# Reading a Minibinder Interface, One Substitution at a Time

The target is the peptidase S24/S26A/S26B/S26C domain-containing protein from *Methylobacterium* sp. Leaf399, possibly one domain of it.

Target sequence: MQRQLYAEAELLPVYGLATGGPVGHADFNGDVVDRIARPPMLTSVHNAYAVYVSGDSMEPRYLAGETVYVHPGKPVRKGHFVVVQVAGDGAGEPPRGYVKRFVGWSGDRLILAQFNPAGEIEFDRDEVVSVHRIVLSGEDA

Starting design, a 94-residue minibinder: MKKLTRKEMRKLFSAFAIVYSALKIISGSFSKEDFKSLEEAYSEAKSEYEKQNPNNPKVVKSIKALLFIVRTYGGDISPIFVKKLEKFLEKLER

Predicted starting complex, target first:
Amino acid sequence: MQRQLYAEAELLPVYGLATGGPVGHADFNGDVVDRIARPPMLTSVHNAYAVYVSGDSMEPRYLAGETVYVHPGKPVRKGHFVVVQVAGDGAGEPPRGYVKRFVGWSGDRLILAQFNPAGEIEFDRDEVVSVHRIVLSGEDA
Amino acid sequence: MKKLTRKEMRKLFSAFAIVYSALKIISGSFSKEDFKSLEEAYSEAKSEYEKQNPNNPKVVKSIKALLFIVRTYGGDISPIFVKKLEKFLEKLER
């Protein structure tokens, strides 16, 4: 409740590059790669964070290099855009981040959508670490 | 206290690192004390993972510290990885 009100409220941490497609290694290990202005709508959301979009799988909705802003506490519904944290392979491998559109759960499979190429992708529940809602995006610096 | 095999230690640290990373990306809300505890737990667990003969009490302490942070802040983290750590903790404390 009150134990989290410290120091970094003015700036928002940016973590790694979230991959738009299934290919490539983008470490999503919690290392801060940048600190940027906190958007007004996120002033009170102290666990919010941002990622830079990598790749083109979400074009035209998100361009590569765009910033997406994430609210971990908001519910995720079909059609919302998300950052998905997925377990790495092997011991000590960092999780990977993906920017996708949420479709839903089908049993033990997370169903997501992308735009380029258009289609659905899946992750097994046992490799999904978190699914967090994107609430804002932009090319702002 | 039961010694983990190399394969088991690999699986433990894999789960540990995953949970650590998940906590780090939401750590903007953590108290300074809890953030420091998270960093110390990861540093110690990584150091023990890299040893030929990990020190079981240090590994147990690291897991307990991480799980405390999960219980405080990590309601959105998949329980699968958390449960793996709890099972290793139970095994180590026998």

Every structure and binding effect described here is a computed prediction; nothing was measured.

## Trial 1: G28W, F30I and I77V

The combination G28W, F30I and I77V is predicted to weaken binding to the target greatly. The reference, meaning the best design so far, therefore stays the starting design; only a variant predicted to be better replaces it. In the reference, G28 at the end of helix 1 lightly touches the target's H46, loop residue F30 has no lasting contact, and loop residue I77 grazes the target's V129. The variant has no reliable bound pose, so its new contacts cannot be read. Tryptophan's bulk in place of glycine may be part of the problem, but the three changes are not separated.

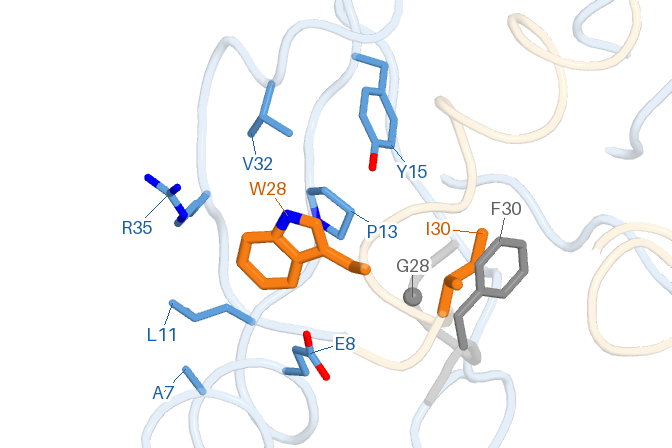
Close-up of G28W and F30I, with the old side chains gray, the new ones orange and target residues, including Y15 and R35, blue. Only one of the repeated predictions is pictured each time, with dashes for its possible hydrogen bonds; the text goes by what most predictions agree on, which may be fewer bonds.

## Trial 2: I77G

With I77G in place, the target is predicted to be engaged far worse than by the reference, which is kept. This substitution stands alone, so the loss belongs to it. I77 makes only light contact with the target's V129, yet without its side chain the model finds no dependable pose. Glycine removes an oily side chain and adds backbone flexibility, and either could plausibly matter.

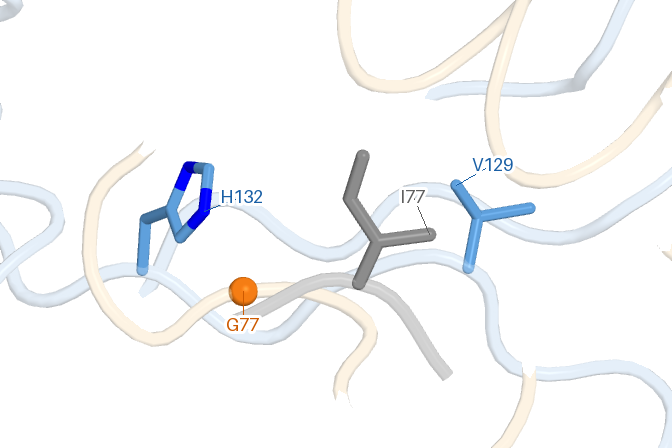
Close-up of I77G beside the target's V129 and H132.

## Trial 3: I26V, S78Y and F81L

Predicted consequence of I26V, S78Y and F81L together: greatly weakened binding, so the reference is unchanged. Before the substitutions, I26 in helix 1 packs against the target's P72, and F81 in helix 4 packs against A87, E127 and V129. Loop residue S78 pairs backbone to backbone with V129. Afterward no pose is trustworthy. Tyrosine is much larger than serine and may crowd this spot, though the blame cannot be divided among the three.

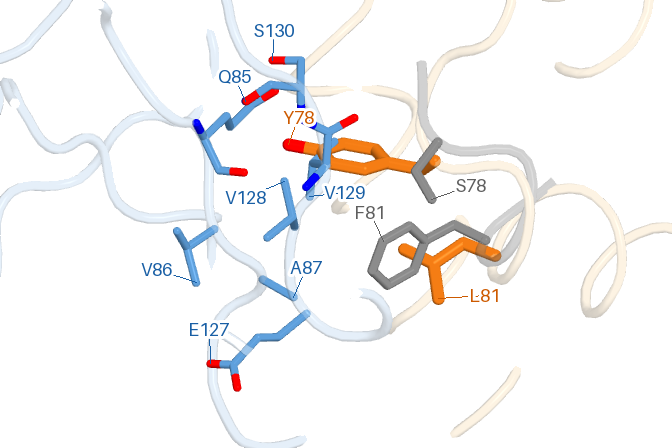
Close-up of S78Y and F81L, with the variant laid onto the earlier design's pose, near the target's A87, E127 and V129.

## Trial 4: Y20I

Record for Y20I. Predicted outcome: a loss of affinity, and the reference stays. Y20, in helix 1, lightly touches the target's N29, and I20 has no lasting contact. Elsewhere the binder's K24 gains a salt bridge with the target's D31, and I25 gains a backbone hydrogen bond to Y15. Those gains point the other way, so the contacts do not explain the result.

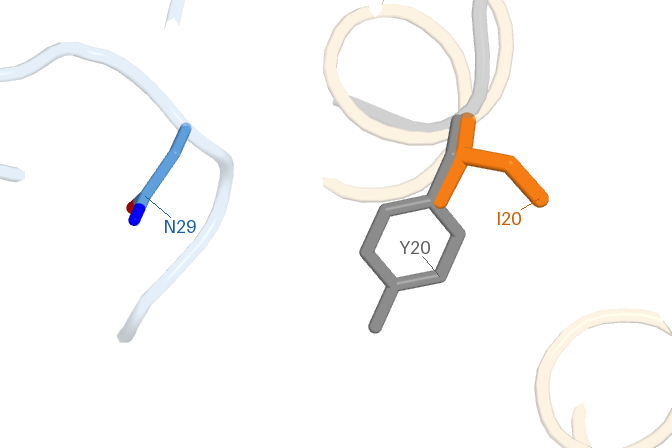
Close-up of Y20I near the target's N29.

## Trial 5: D34N

Given D34N, the variant is expected to roughly equal the reference in binding the target, and the reference is kept. Residue 34, in helix 2, has no lasting target contact as either aspartate or asparagine. Removing a negative charge here probably matters little because the side chain sits away from the working contacts.

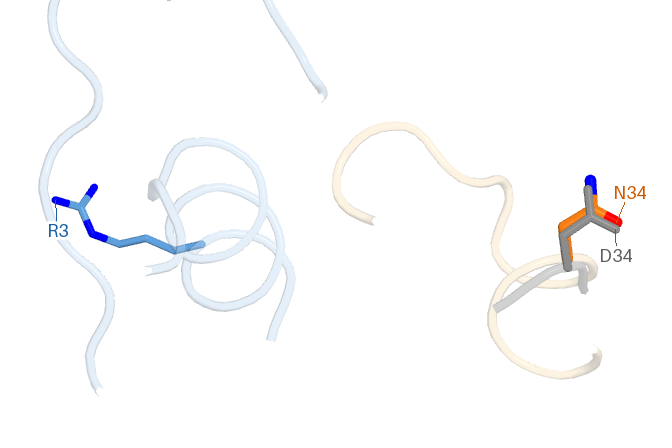
Close-up of D34N, with the target's R3 as the nearest residue drawn.

## Trial 6: I80K

If I80K is introduced, the predicted verdict for binding is impairment, so the reference stays. I80, in helix 4, packs against the target's R125 and D126. K80 keeps D126, adding a salt bridge and a hydrogen bond to its backbone, but loses the packing on R125. A likely reason is that lysine gives up an oily contact and brings a positive charge close to the arginine, a cost the new polar bonds do not repay.

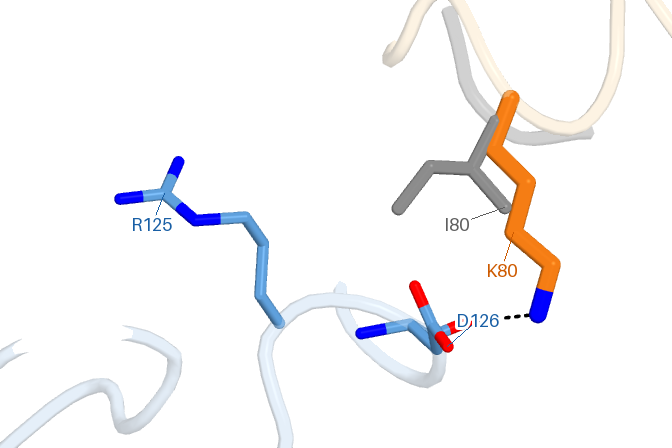
Close-up of I80K beside the target's R125 and D126.

## Trial 7: I18F, S29Q and D76V

Together, I18F, S29Q and D76V are predicted to weaken binding to the target greatly, and the reference is retained. In helix 1, I18 packs on the target's A87 and V129, while S29 packs on H46 and N47 and shares a backbone hydrogen bond with H46. Loop residue D76 hydrogen-bonds to H132. The variant yields no pose worth interpreting. Valine cannot replace aspartate's side-chain hydrogen bond, which may contribute, but the other two changes are equally open to suspicion.

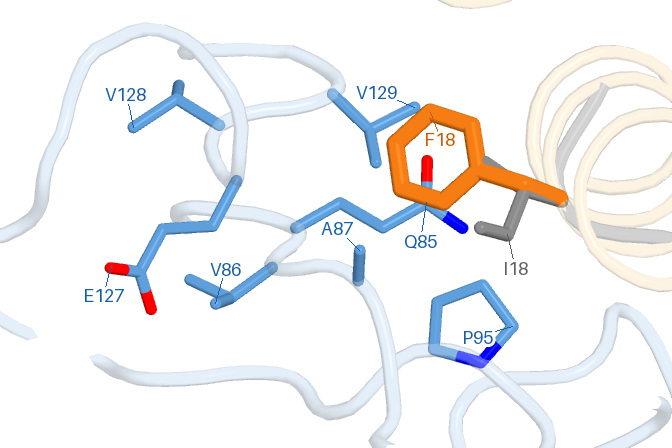
Close-up of I18F, with the variant laid onto the earlier design's pose, near the target's A87, P95 and V129.

## Trial 8: S78N

With S78N in place, the target is predicted to be engaged better than by the reference. This variant becomes the new reference, so N78 is carried forward. The loop residue keeps its backbone pairing with the target's V129 and its packing there, while the asparagine side chain adds hydrogen bonds to the backbones of R125 and V128. The longer polar side chain probably reaches partners that serine cannot. Separately, K32 now packs on the target's L5.

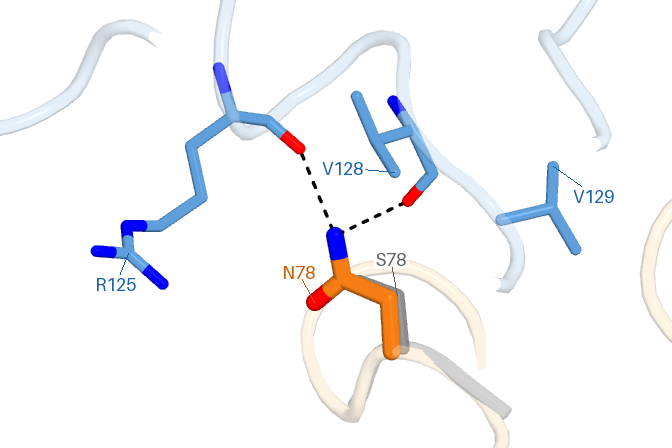
Close-up of S78N beside the target's R125, V128 and V129.

## Trial 9: R10Y, S21N and K24R

Predicted consequence of R10Y, S21N and K24R: greatly weakened binding, so the N78 design remains the reference. All three sit in helix 1. Y10 still packs on the target's A91, as R10 did. S21 had bonded to the backbone of N29 and packed on N29 and P95; N21 keeps only P95. K24 had bonded to the backbone of G30 and, through its own backbone, to Y15; R24 loses both and gains a salt bridge with D31. D76 also loses its bond to H132. The added bulk at positions 21 and 24 may disturb a close fit, but the shares are unknown.

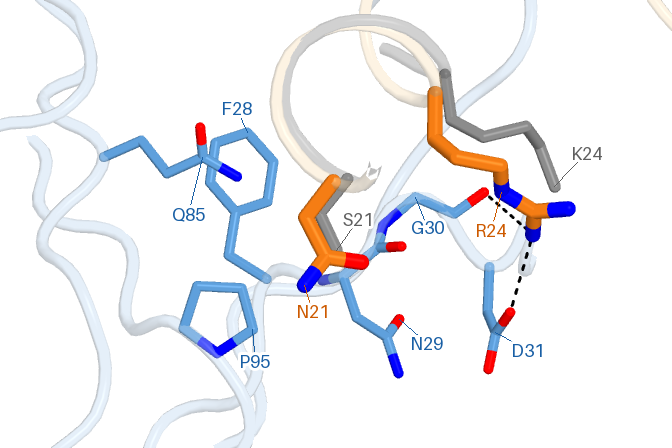
Close-up of S21N and K24R near the target's N29, G30, D31 and P95.

## Trial 10: R71K

Record for R71K. Predicted outcome: essentially no change in affinity, and the reference is kept. Residue 71, in helix 3, has no lasting contact with the target before or after. Both side chains are long and positively charged, so a neutral result is unsurprising.

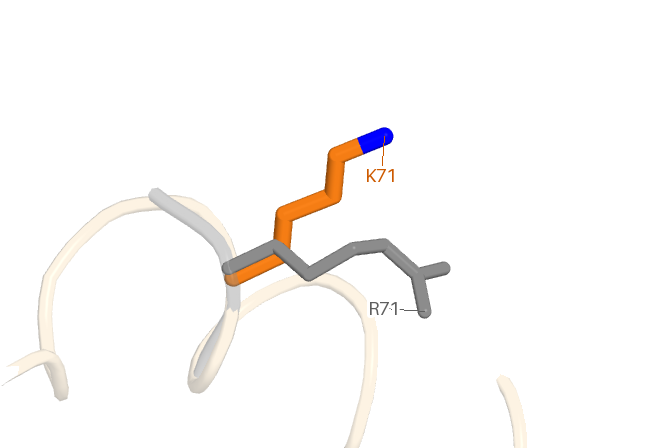
Close-up of R71K, with no target residue close enough to be drawn.

## Trial 11: S14K, S21G and I80K

Given S14K, S21G and I80K, the variant is expected to fall far short of the reference in binding the target, so the reference stays. In helix 1, K14 gains packing on the target's D89, G90 and A91 and a hydrogen bond to D89's backbone. Meanwhile G21 loses serine's bond to N29 and keeps only light touches. K80 again exchanges packing on R125 for a bond to D126's backbone. I80K was unfavorable alone in the earlier background and may be again, but this trial cannot apportion the loss.

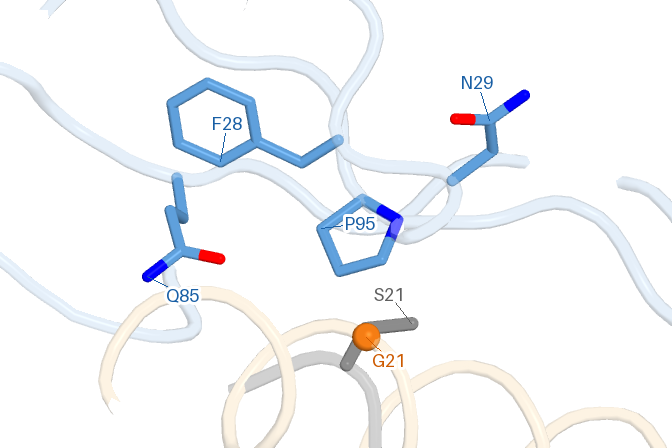
Close-up of S21G near the target's F28, N29, Q85 and P95.

## Trial 12: A15T, S21G and K24L

If A15T, S21G and K24L are introduced, the predicted verdict for binding is impairment, and the reference is unchanged. A15, in helix 1, touches nothing on the target, and neither does T15. G21 again loses the bond to N29's backbone. L24 keeps its backbone bond to Y15 and its packing on G30, but not the side-chain bond to G30's backbone. Glycine and leucine have no side-chain group able to make those hydrogen bonds, which plausibly contributes.

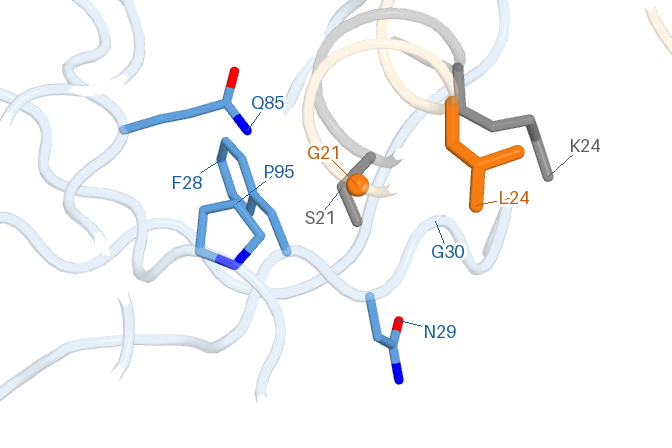
Close-up of S21G and K24L near the target's N29, G30 and P95.

## Trial 13: S29G, F30M and F35Y

Together, S29G, F30M and F35Y are predicted to strengthen binding to the target. All three are carried forward, alongside N78, in the new reference. The contacts do not explain why. G29, at the end of helix 1, only brushes the target's H46 and N47, where S29 packed. M30 loses a backbone pairing with Y6, Y35 in helix 2 loses packing on Y6, and S21 loses its bond to N29's backbone. The gain belongs to the set until something separates it.

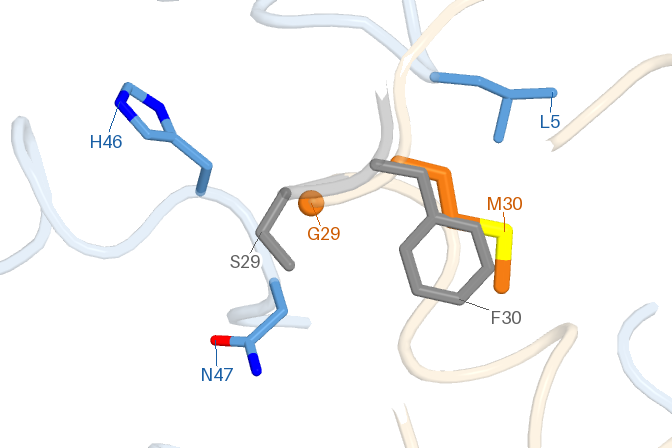
Close-up of S29G and F30M near the target's L5, H46 and N47.

## Trial 14: Y35F

With Y35F in place, the target is predicted to be engaged about as well as by the reference, which keeps Y35. Phenylalanine restores the packing on the target's Y6, and S31 gains contact with R3, yet neither moves the prediction. This reversal is informative: the previous gain does not appear to depend on Y35, which points toward G29 and M30 without separating them.

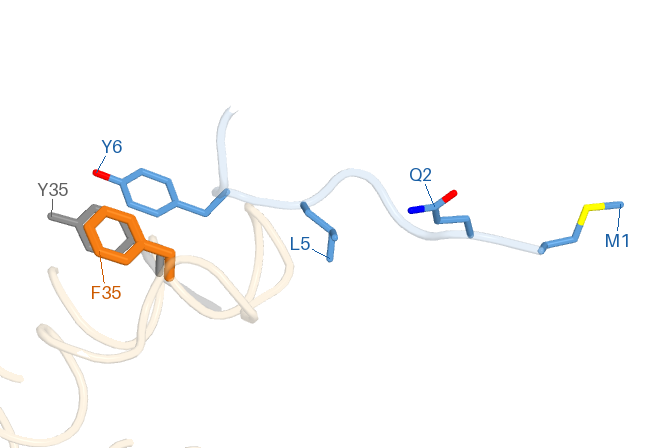
Close-up of Y35F near the target's L5 and Y6.

## Trial 15: G28S, D76N and N78S

Predicted consequence of G28S, D76N and N78S: weakened binding, so the reference stays. S28 gains packing on the target's P13 and a hydrogen bond to H46's backbone. N76 gives up D76's contacts with H132 for a bond to the backbone of P72. S78 keeps the backbone pairing with V129 but loses the side-chain bonds to R125 and V128. Losing those bonds fits the benefit seen when N78 arrived, though the other changes may share the cost.

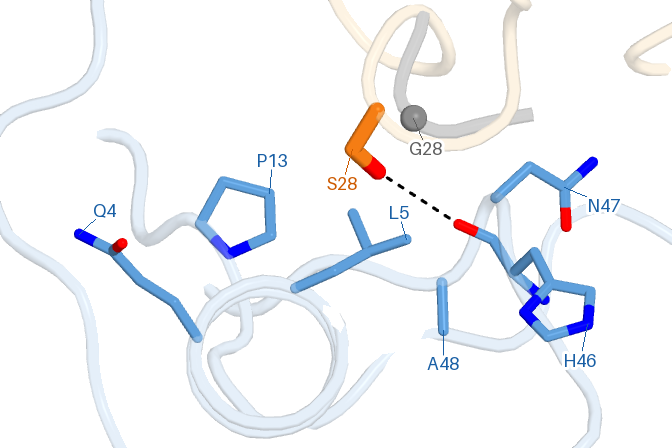
Close-up of G28S near the target's P13, H46 and N47.

## Trial 16: K24L, I25P and D76T

Record for K24L, I25P and D76T. Predicted outcome: a large loss of affinity, with the reference retained. L24 keeps K24's current contacts, and T76 keeps the hydrogen bond to the target's H132 but not the packing. P25 still packs on Y15, F28 and Y49, but no longer on Q85. Proline commonly disrupts helices, and position 25 lies within helix 1, so it is a plausible but unproven main cause.

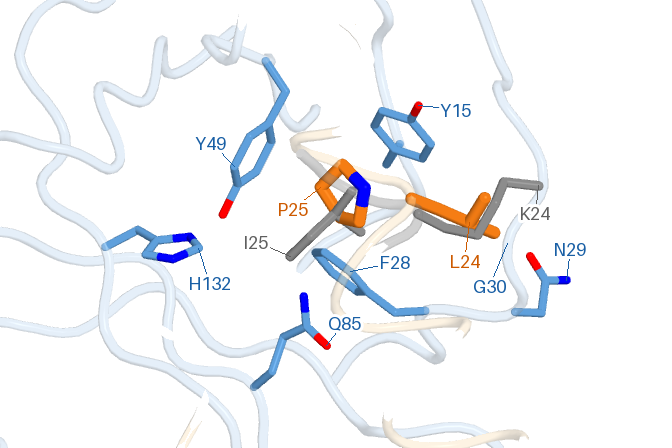
Close-up of K24L and I25P near the target's Y15, F28, Y49 and Q85.

## Trial 17: Y49F

Given Y49F, the variant is expected to perform about as well as the reference in binding the target, so the reference stays. This is the binder's own Y49, in helix 2, not the target's. It packs on the target's A91, and F49 loses that contact, while S31 gains packing on R3. The contact with A91 seems to carry little weight.

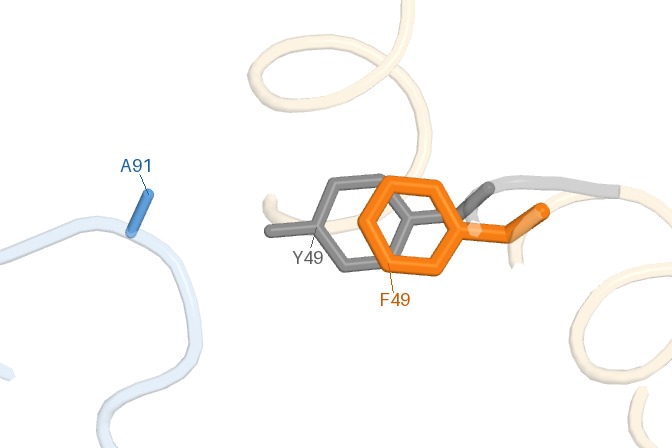
Close-up of the binder's Y49F near the target's A91.

## The best design

The best design overall is the one from trial 13, carrying S29G, F30M, F35Y and S78N. It is predicted to bind far better than the start, with a confidently modelled interface.

Final design: MKKLTRKEMRKLFSAFAIVYSALKIISGGMSKEDYKSLEEAYSEAKSEYEKQNPNNPKVVKSIKALLFIVRTYGGDINPIFVKKLEKFLEKLER

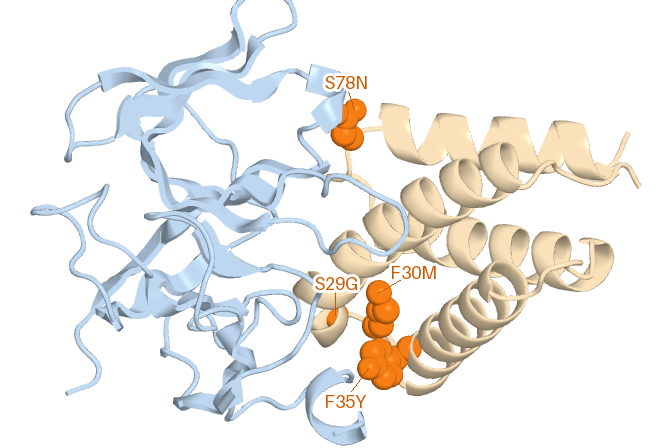
The whole final complex, with the target pale blue, the binder pale orange and the side chains that differ from the start shown as orange spheres.

## What this target wants from a binder

The predictions favor an oily face on helix 1, where I18 meets the target's A87 and V129, I25 meets Y15, F28, Y49 and Q85, and I26 meets P72. Helix 4 continues it with I80 and F81. Lysine at 80 is unfavorable on its own; the warnings against phenylalanine at 18, proline at 25 and leucine at 81 come only from combinations. I77 deserves care too, since glycine there is costly by itself.

Polar side chains suit the edges. Asparagine at 78 has the clearest support, because it helps alone by reaching the backbones of R125 and V128. Aspartate at 76, facing H132, serine at 21 and lysine at 24 look worth keeping, but every replacement tried there came with others. Y20 is also best left alone, for reasons the contacts do not show.

G29 and M30 are favored as a pair, without a clear mechanism. Positions 34, 35, 49 and 71 tolerate the mild substitutions tried, so they offer freedom rather than affinity. Above all, a new contact is not automatically a gain: several variants form extra bonds and are still predicted to bind worse.